User: How does this starting antibody Fv sit on its target, an ESAT-6-like protein from Nocardia?

Target: MAEGSLQADPAALRQAATDLRGHHFRLHEALSAIRAEHENLAQLWTGPAADHASAVWEELRPRLGQHIDKISEFATSLTTTANTLTEQDDQNADTVTSTTSSLDLP

Starting design: VH: QVQLLQSGAELVRPGSSVKISCKASGYTFTSSYMHWVKQRPGQGLEWIGQINAENGNTHYNGNFRDKATLTADKSSSTAYMHLSSLTSEDSAVYFCARGGLSGPPIDYWGQGTLVTVSA VL: DIQMTQSPASLSVSVGETVTITCRASENVYRVLIWYQQKQGKSPQLLVYAVDALADGVPSRFSGSGSGTQYSLKINSLQSEDFGSYYCQHSYHYPRTFGAGTKLEIK

In silico complex, binder last:
Amino acid sequence: MAEGSLQADPAALRQAATDLRGHHFRLHEALSAIRAEHENLAQLWTGPAADHASAVWEELRPRLGQHIDKISEFATSLTTTANTLTEQDDQNADTVTSTTSSLDLP
Amino acid sequence: QVQLLQSGAELVRPGSSVKISCKASGYTFTSSYMHWVKQRPGQGLEWIGQINAENGNTHYNGNFRDKATLTADKSSSTAYMHLSSLTSEDSAVYFCARGGLSGPPIDYWGQGTLVTVSA
Amino acid sequence: DIQMTQSPASLSVSVGETVTITCRASENVYRVLIWYQQKQGKSPQLLVYAVDALADGVPSRFSGSGSGTQYSLKINSLQSEDFGSYYCQHSYHYPRTFGAGTKLEIK
Repeated sequence: MAEGSLQADPAALRQAATDLRGHHFRLHEALSAIRAEHENLAQLWTGPAADHASAVWEELRPRLGQHIDKISEFATSLTTTANTLTEQDDQNADTVTSTTSSLDLP
Repeated sequence: QVQLLQSGAELVRPGSSVKISCKASGYTFTSSYMHWVKQRPGQGLEWIGQINAENGNTHYNGNFRDKATLTADKSSSTAYMHLSSLTSEDSAVYFCARGGLSGPPIDYWGQGTLVTVSA
Repeated sequence: DIQMTQSPASLSVSVGETVTITCRASENVYRVLIWYQQKQGKSPQLLVYAVDALADGVPSRFSGSGSGTQYSLKINSLQSEDFGSYYCQHSYHYPRTFGAGTKLEIK
């Protein structure tokens, strides 16, 4: 049986959040590169077929951005969870220390 | 540790050009972007463009497309910005700044290079 | 181009006060939003990235928040070393753009 489960480890949660933030940025860089290529194409290609293709892209782009954005929200949630667990551990340590000191008799 | 060391201050005449260098150390130069940013005295920051140090691909702010040319030399881990047809509007401090493929988009900045365009 | 509107342009505050700086994007920047600190005569330094991730060595009195087109940087219990200029930036699309900056002065 795995001791303590890695789900409760604040350091592991913080590392996962950092990794997710990296993925979030790389995915938006890729989306930005595709958007830049579409902008270049739109300068070279005009007419009804080009207008239709642009309309499809403009419908798709914000949906892709919103899905990628959820990765960043999840990273924030992991960081918040890690901070909460760190605060809980500090409070528990203080309580144990306080109790031990009050039992110290000459 | 990451370091970006820029070439020294330049005092030049209108109509001339300058080439600013940015020597990188403490990381894998080809695994990142190099950004260039302009700051005129007492003013804010303006993004000039970026170059992918691996393949040389560039993106420019449209305001600088006919002003700035970005290059990178992998063998010396050095990025360059060439500014042409200088006017007094080009007098500024110019920064290079590293952007990683993972992590922060821009995380380390050079010390800046003052360019003064004076008759 | 995506425009970044930053407010206030300047602020005079006392040590120990709480400060909030806001940044509005002209379109959704999908949390690809960065904050920099620039002290007088120095290069900018990364402060916060991905909205709310503190750069290494940044004290916890700094926090970022926001989504969509609205983002904020908060400084709790301001210290004397916090004065300087603060800039937001999006890195979502080309060109990358900065807000005009907020100059934070100690009263």

Expert: It rests on the target's helices, mostly through its light chain. Light Y30 lies against target H28, G65, Q66 and D69, while light V32 and heavy P105 meet target F25. Salt bridges join light D52 to target R21, light R96 to target E29, and light E27 to target R35 and R61. Numbering is sequential along each chain. All structures and effects on binding described here are computed predictions, not laboratory measurements.

User: What happens with light Y30L, Y49F and S91R?

Expert: The modelled interface deteriorates sharply. Light L30 keeps only target H28, and light F49 leaves target R21. Light R91 gains a salt bridge to target E29, but the pose shifts and heavy P105 loses target F25. No single mutation can be blamed, and the starting design stays.

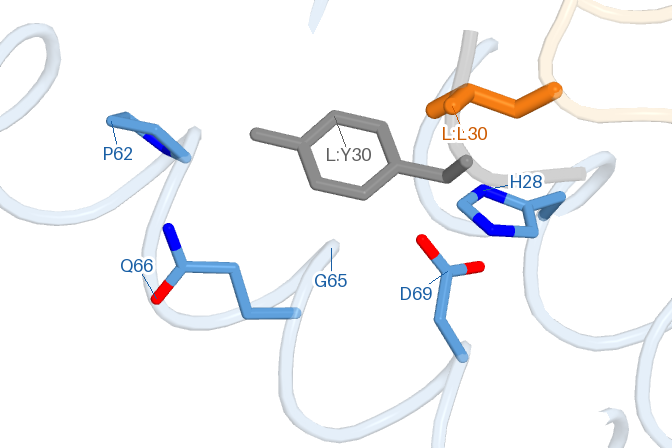
Light Y30L near target H28, G65 and D69, with the old side chain gray, the new one orange and target residues blue. Here and below, any dashes link polar atoms that lie close in one sampled model; the discussion ignores those that don't recur across predictions.

User: And heavy N57K with G100S?

Expert: The modelled interface improves, making this the best design so far. Heavy N57 has no steady partner, whereas lysine grazes target E37, suggesting a favorable charge attraction. Heavy position 100 only brushes target F25 either way. Such faint contacts explain little of the gain.

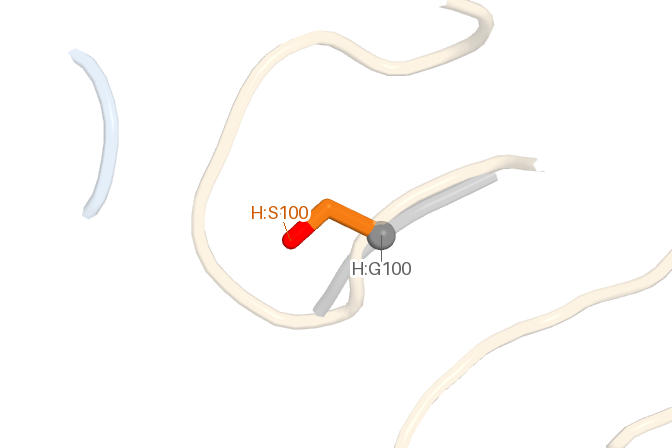
Heavy G100S, with no target residue close enough to draw.

User: Carrying those forward, what about light Y30L and H93S?

Expert: The modelled interface deteriorates severely. Light Y30 normally lies against the target, and light H93 hydrogen-bonds to target S32, R35 and E39. This candidate cannot be placed reliably, so its new contacts are unknown.

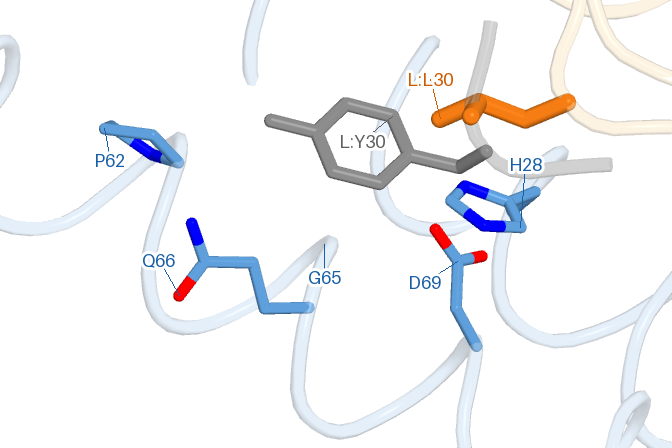
Light Y30L beside target H28, P62, G65, Q66 and D69.

User: What do heavy L101I, light Y49F and light D52N do?

Expert: They bring a large deterioration in the modelled interface, leaving the pose uncertain. Asparagine lacks the charge that pairs light D52 with target R21, which light Y49 also touches. That loss may matter, but it is not isolated.

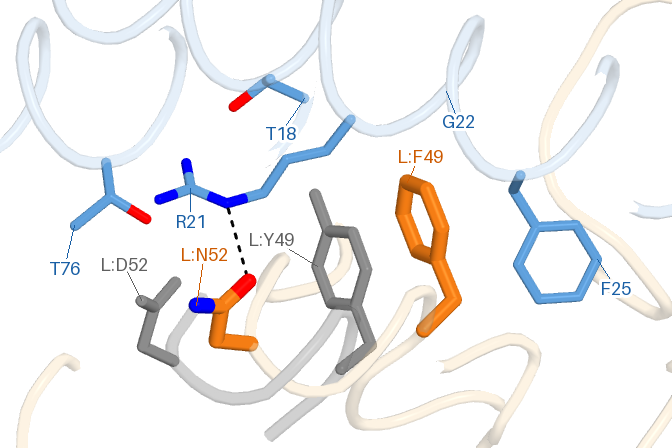
Light D52N and Y49F with target T18, R21, F25 and T76.

User: How about heavy P105I with light R96W?

Expert: The modelled interface holds about level. Heavy I105 meets target F25 as proline does. Light W96 gives up the salt bridge to target E29, while heavy P104 and light A50 gain contact with target F25, perhaps compensating. Neither mutation is kept.

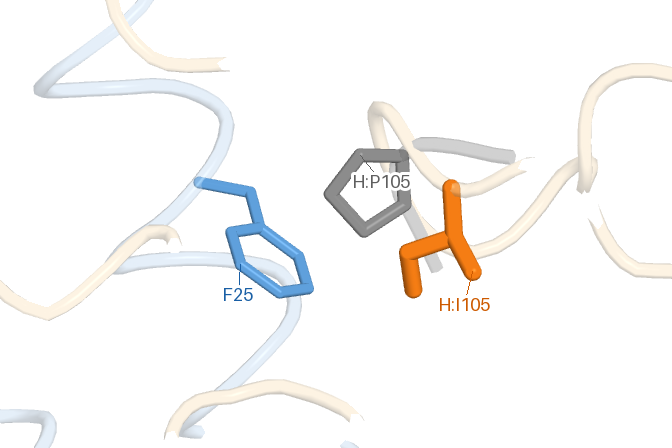
Heavy P105I beside target F25.

User: And light R31E, A50G and Y92F?

Expert: Here the modelled interface deteriorates greatly. Reversing the charge at light position 31 creates a salt bridge to target R21 but abandons target D69, E73 and T76. Light G50 only skims target R21, and light F92 loses target H28. The pose moves, and light Y30 loses its backbone hydrogen bond with target H24.

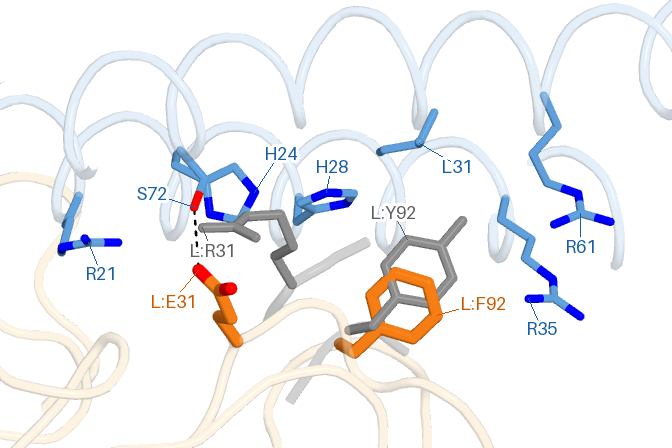
Light R31E and Y92F with target R21, H28, R61 and S72.

User: What comes of heavy H59A, light E27D and light Y49L?

Expert: The modelled interface deteriorates. Light D27 loses the salt bridge to target R35, plausibly because aspartate is shorter, and light L49 trades target R21 for F25. Heavy position 59 has no steady contact before or after.

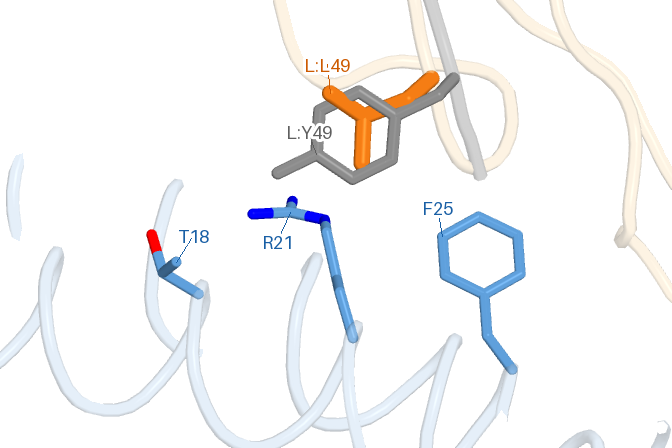
Light Y49L near target T18, R21 and F25.

User: What about heavy S102D with light Y30A?

Expert: This candidate's modelled interface also deteriorates. Heavy D102 gains a backbone hydrogen bond with target R26, but light A30 retains only target H28. The pose shifts and light R31 loses its packing against target D69 and S72, so the tyrosine ring may help seat this loop.

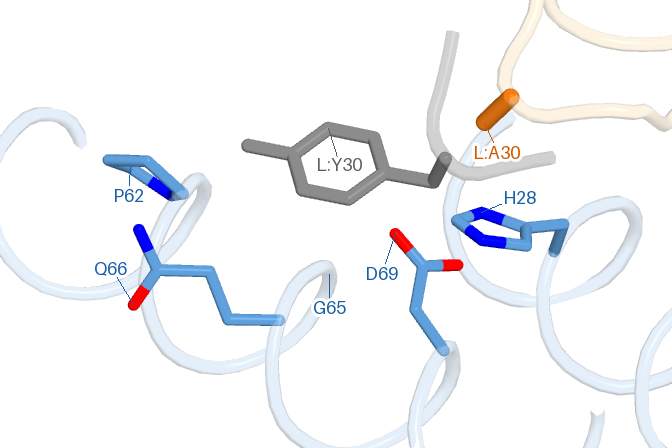
Light Y30A with target H28, P62, G65, Q66 and D69.

User: And heavy G103L, light V32T and light H93D?

Expert: The modelled interface improves, and this becomes the best design so far. Light D93 replaces histidine's hydrogen bonds with a salt bridge to target R35, which light E27 releases. Light T32, similar in size to valine, keeps target F25 and H28, while heavy L103 only brushes the target. Heavy Y33 and Q50 now reach target E29, and heavy P104 meets target F25. The new charge pair and broader heavy-chain contact may both contribute.

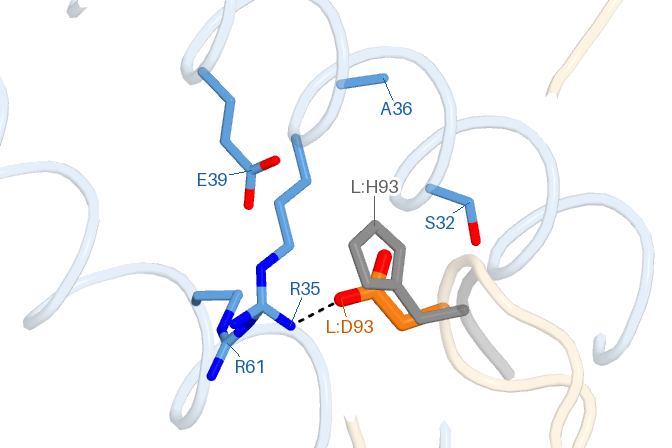
Light H93D among target S32, R35, A36, E39 and R61.

User: From there, what do heavy P105V and light Y30G do?

Expert: The modelled interface deteriorates. Heavy V105 loses target F25, and light G30, lacking a side chain, keeps only a faint touch on target D69. Heavy Y33 and Q50 also part from target E29.

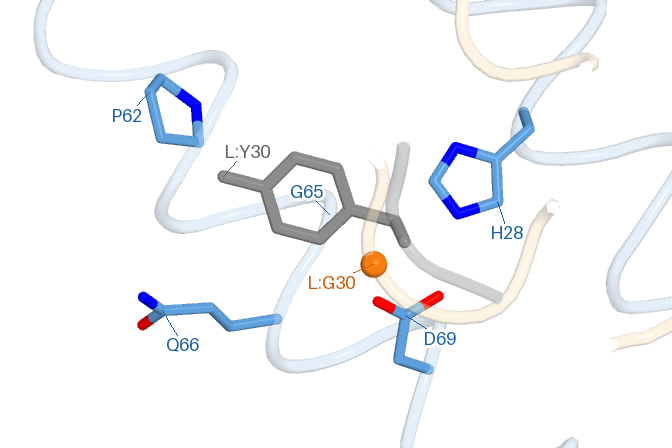
Light Y30G near target H28, P62, G65, Q66 and D69.

User: How does light Y30K with R96N fare?

Expert: Its modelled interface deteriorates steeply, and no dependable pose emerges. The mutations remove both the ring beside target H28 and the charge facing target E29. Since the candidate with light R96W tolerates losing that salt bridge, the ring is the likelier cause, though this is an inference.

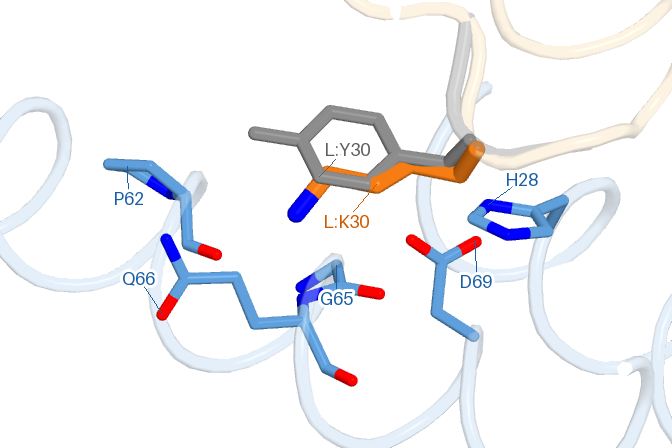
Light Y30K laid onto the earlier design's pose, with target H28, G65 and D69.

User: And heavy P105V with light S91A?

Expert: There is a deterioration in the modelled interface. Both original residues rest against target F25, but heavy V105 loses it and light A91 hardly reaches it. Heavy-chain contacts with target E29 and R26 also go, suggesting that the fit around F25 supports them.

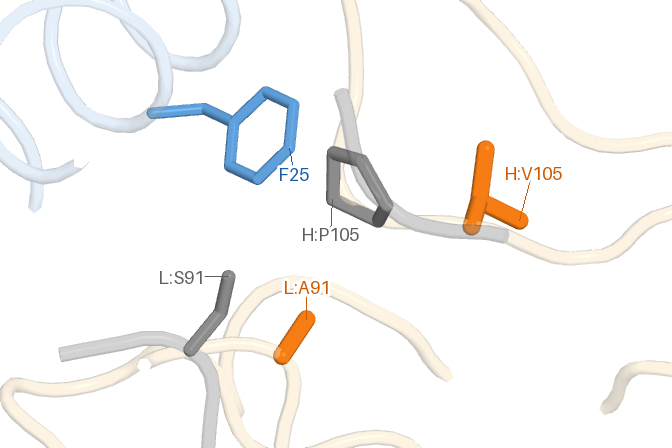
Light S91A and heavy P105V around target F25.

User: What about heavy P105V with light Y30G and S91N?

Expert: Again the modelled interface deteriorates. Light N91 stays against target F25, but heavy V105 and light I34 lose it. Light G30 gives up nearly all of the tyrosine's contacts, and new hydrogen bonds to target E29 and D69 apparently cannot compensate.

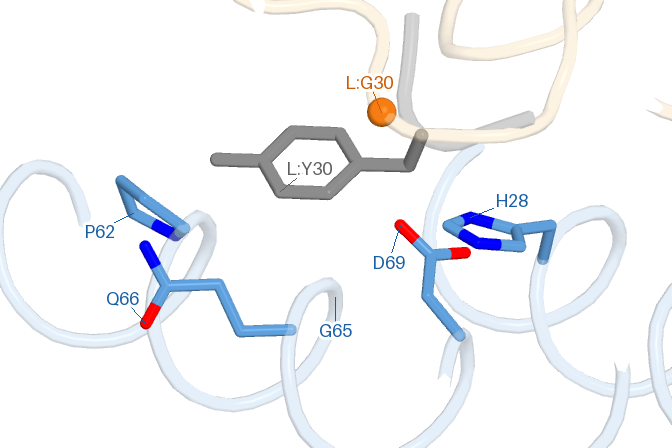
Light Y30G beside target H28, P62, G65, Q66 and D69.

User: And heavy L103F with P105V?

Expert: The modelled interface is essentially unchanged in quality, so neither is kept. The larger heavy F103 lies against target T18, R21 and G22, whereas leucine only grazes that area. Heavy V105 retains target F25 here, so valine's effect seems to depend on the accompanying mutations.

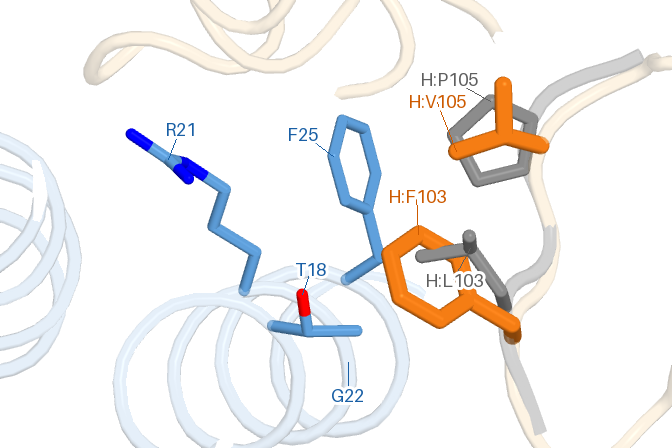
Heavy L103F and P105V with target T18, R21, G22 and F25.

User: What happens with light Y30W and Y49I?

Expert: The modelled interface neither clearly improves nor deteriorates, and the best design so far stands. Light W30 preserves the tyrosine's contacts and adds target P62, suggesting that another large aromatic ring can serve. Light I49 exchanges target R21 for F25.

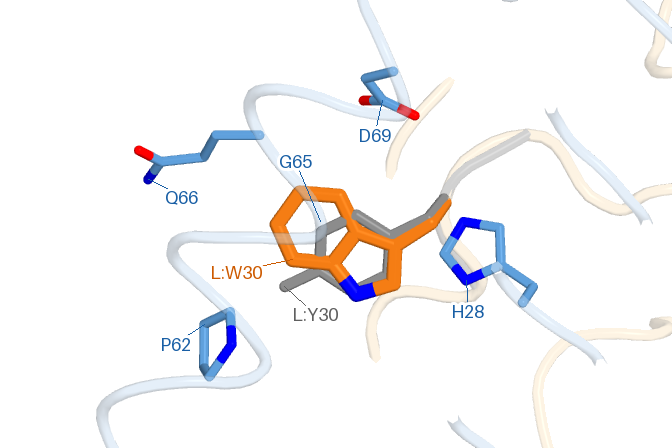
Light Y30W with target H28, P62, G65, Q66 and D69.

User: Which design is best overall?

Expert: The one carrying heavy N57K, G100S and G103L with light V32T and H93D. Its modelled interface improves greatly on the start and is confidently predicted, with heavy K57 now forming a salt bridge to target E37.

Final design: VH: QVQLLQSGAELVRPGSSVKISCKASGYTFTSSYMHWVKQRPGQGLEWIGQINAENGKTHYNGNFRDKATLTADKSSSTAYMHLSSLTSEDSAVYFCARGSLSLPPIDYWGQGTLVTVSA VL: DIQMTQSPASLSVSVGETVTITCRASENVYRTLIWYQQKQGKSPQLLVYAVDALADGVPSRFSGSGSGTQYSLKINSLQSEDFGSYYCQHSYDYPRTFGAGTKLEIK

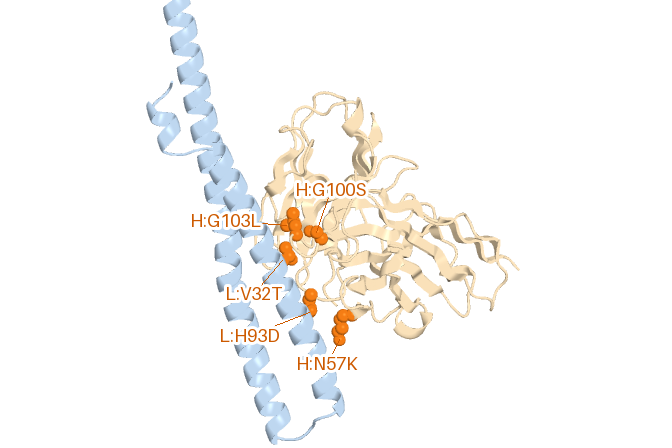
The whole final complex, target pale blue and binder pale orange, with side chains that differ from the start as orange spheres.

User: What does this target want from a binder?

Expert: The predictions favor a large aromatic side chain, tyrosine or tryptophan, at light position 30, spanning target H28, G65, Q66 and D69. They also favor a close fit around the hydrophobic ring of target F25, supplied by heavy P104 and P105 and light T32, I34, A50 and S91.

Around that core, the favored design matches charges: acidic light D52 and D93 face target R21 and R35, while basic heavy K57 and light R96 face target E37 and E29, although the E29 bridge appears replaceable. Light R31 hydrogen-bonds to target S72 and T76.

The predictions argue against small or nonaromatic residues at light position 30 and against loosening the fit around target F25. More tentatively, they discourage neutralizing light D52 or reversing the charge of light R31. Every candidate combines mutations, so these preferences are inferred from patterns across them.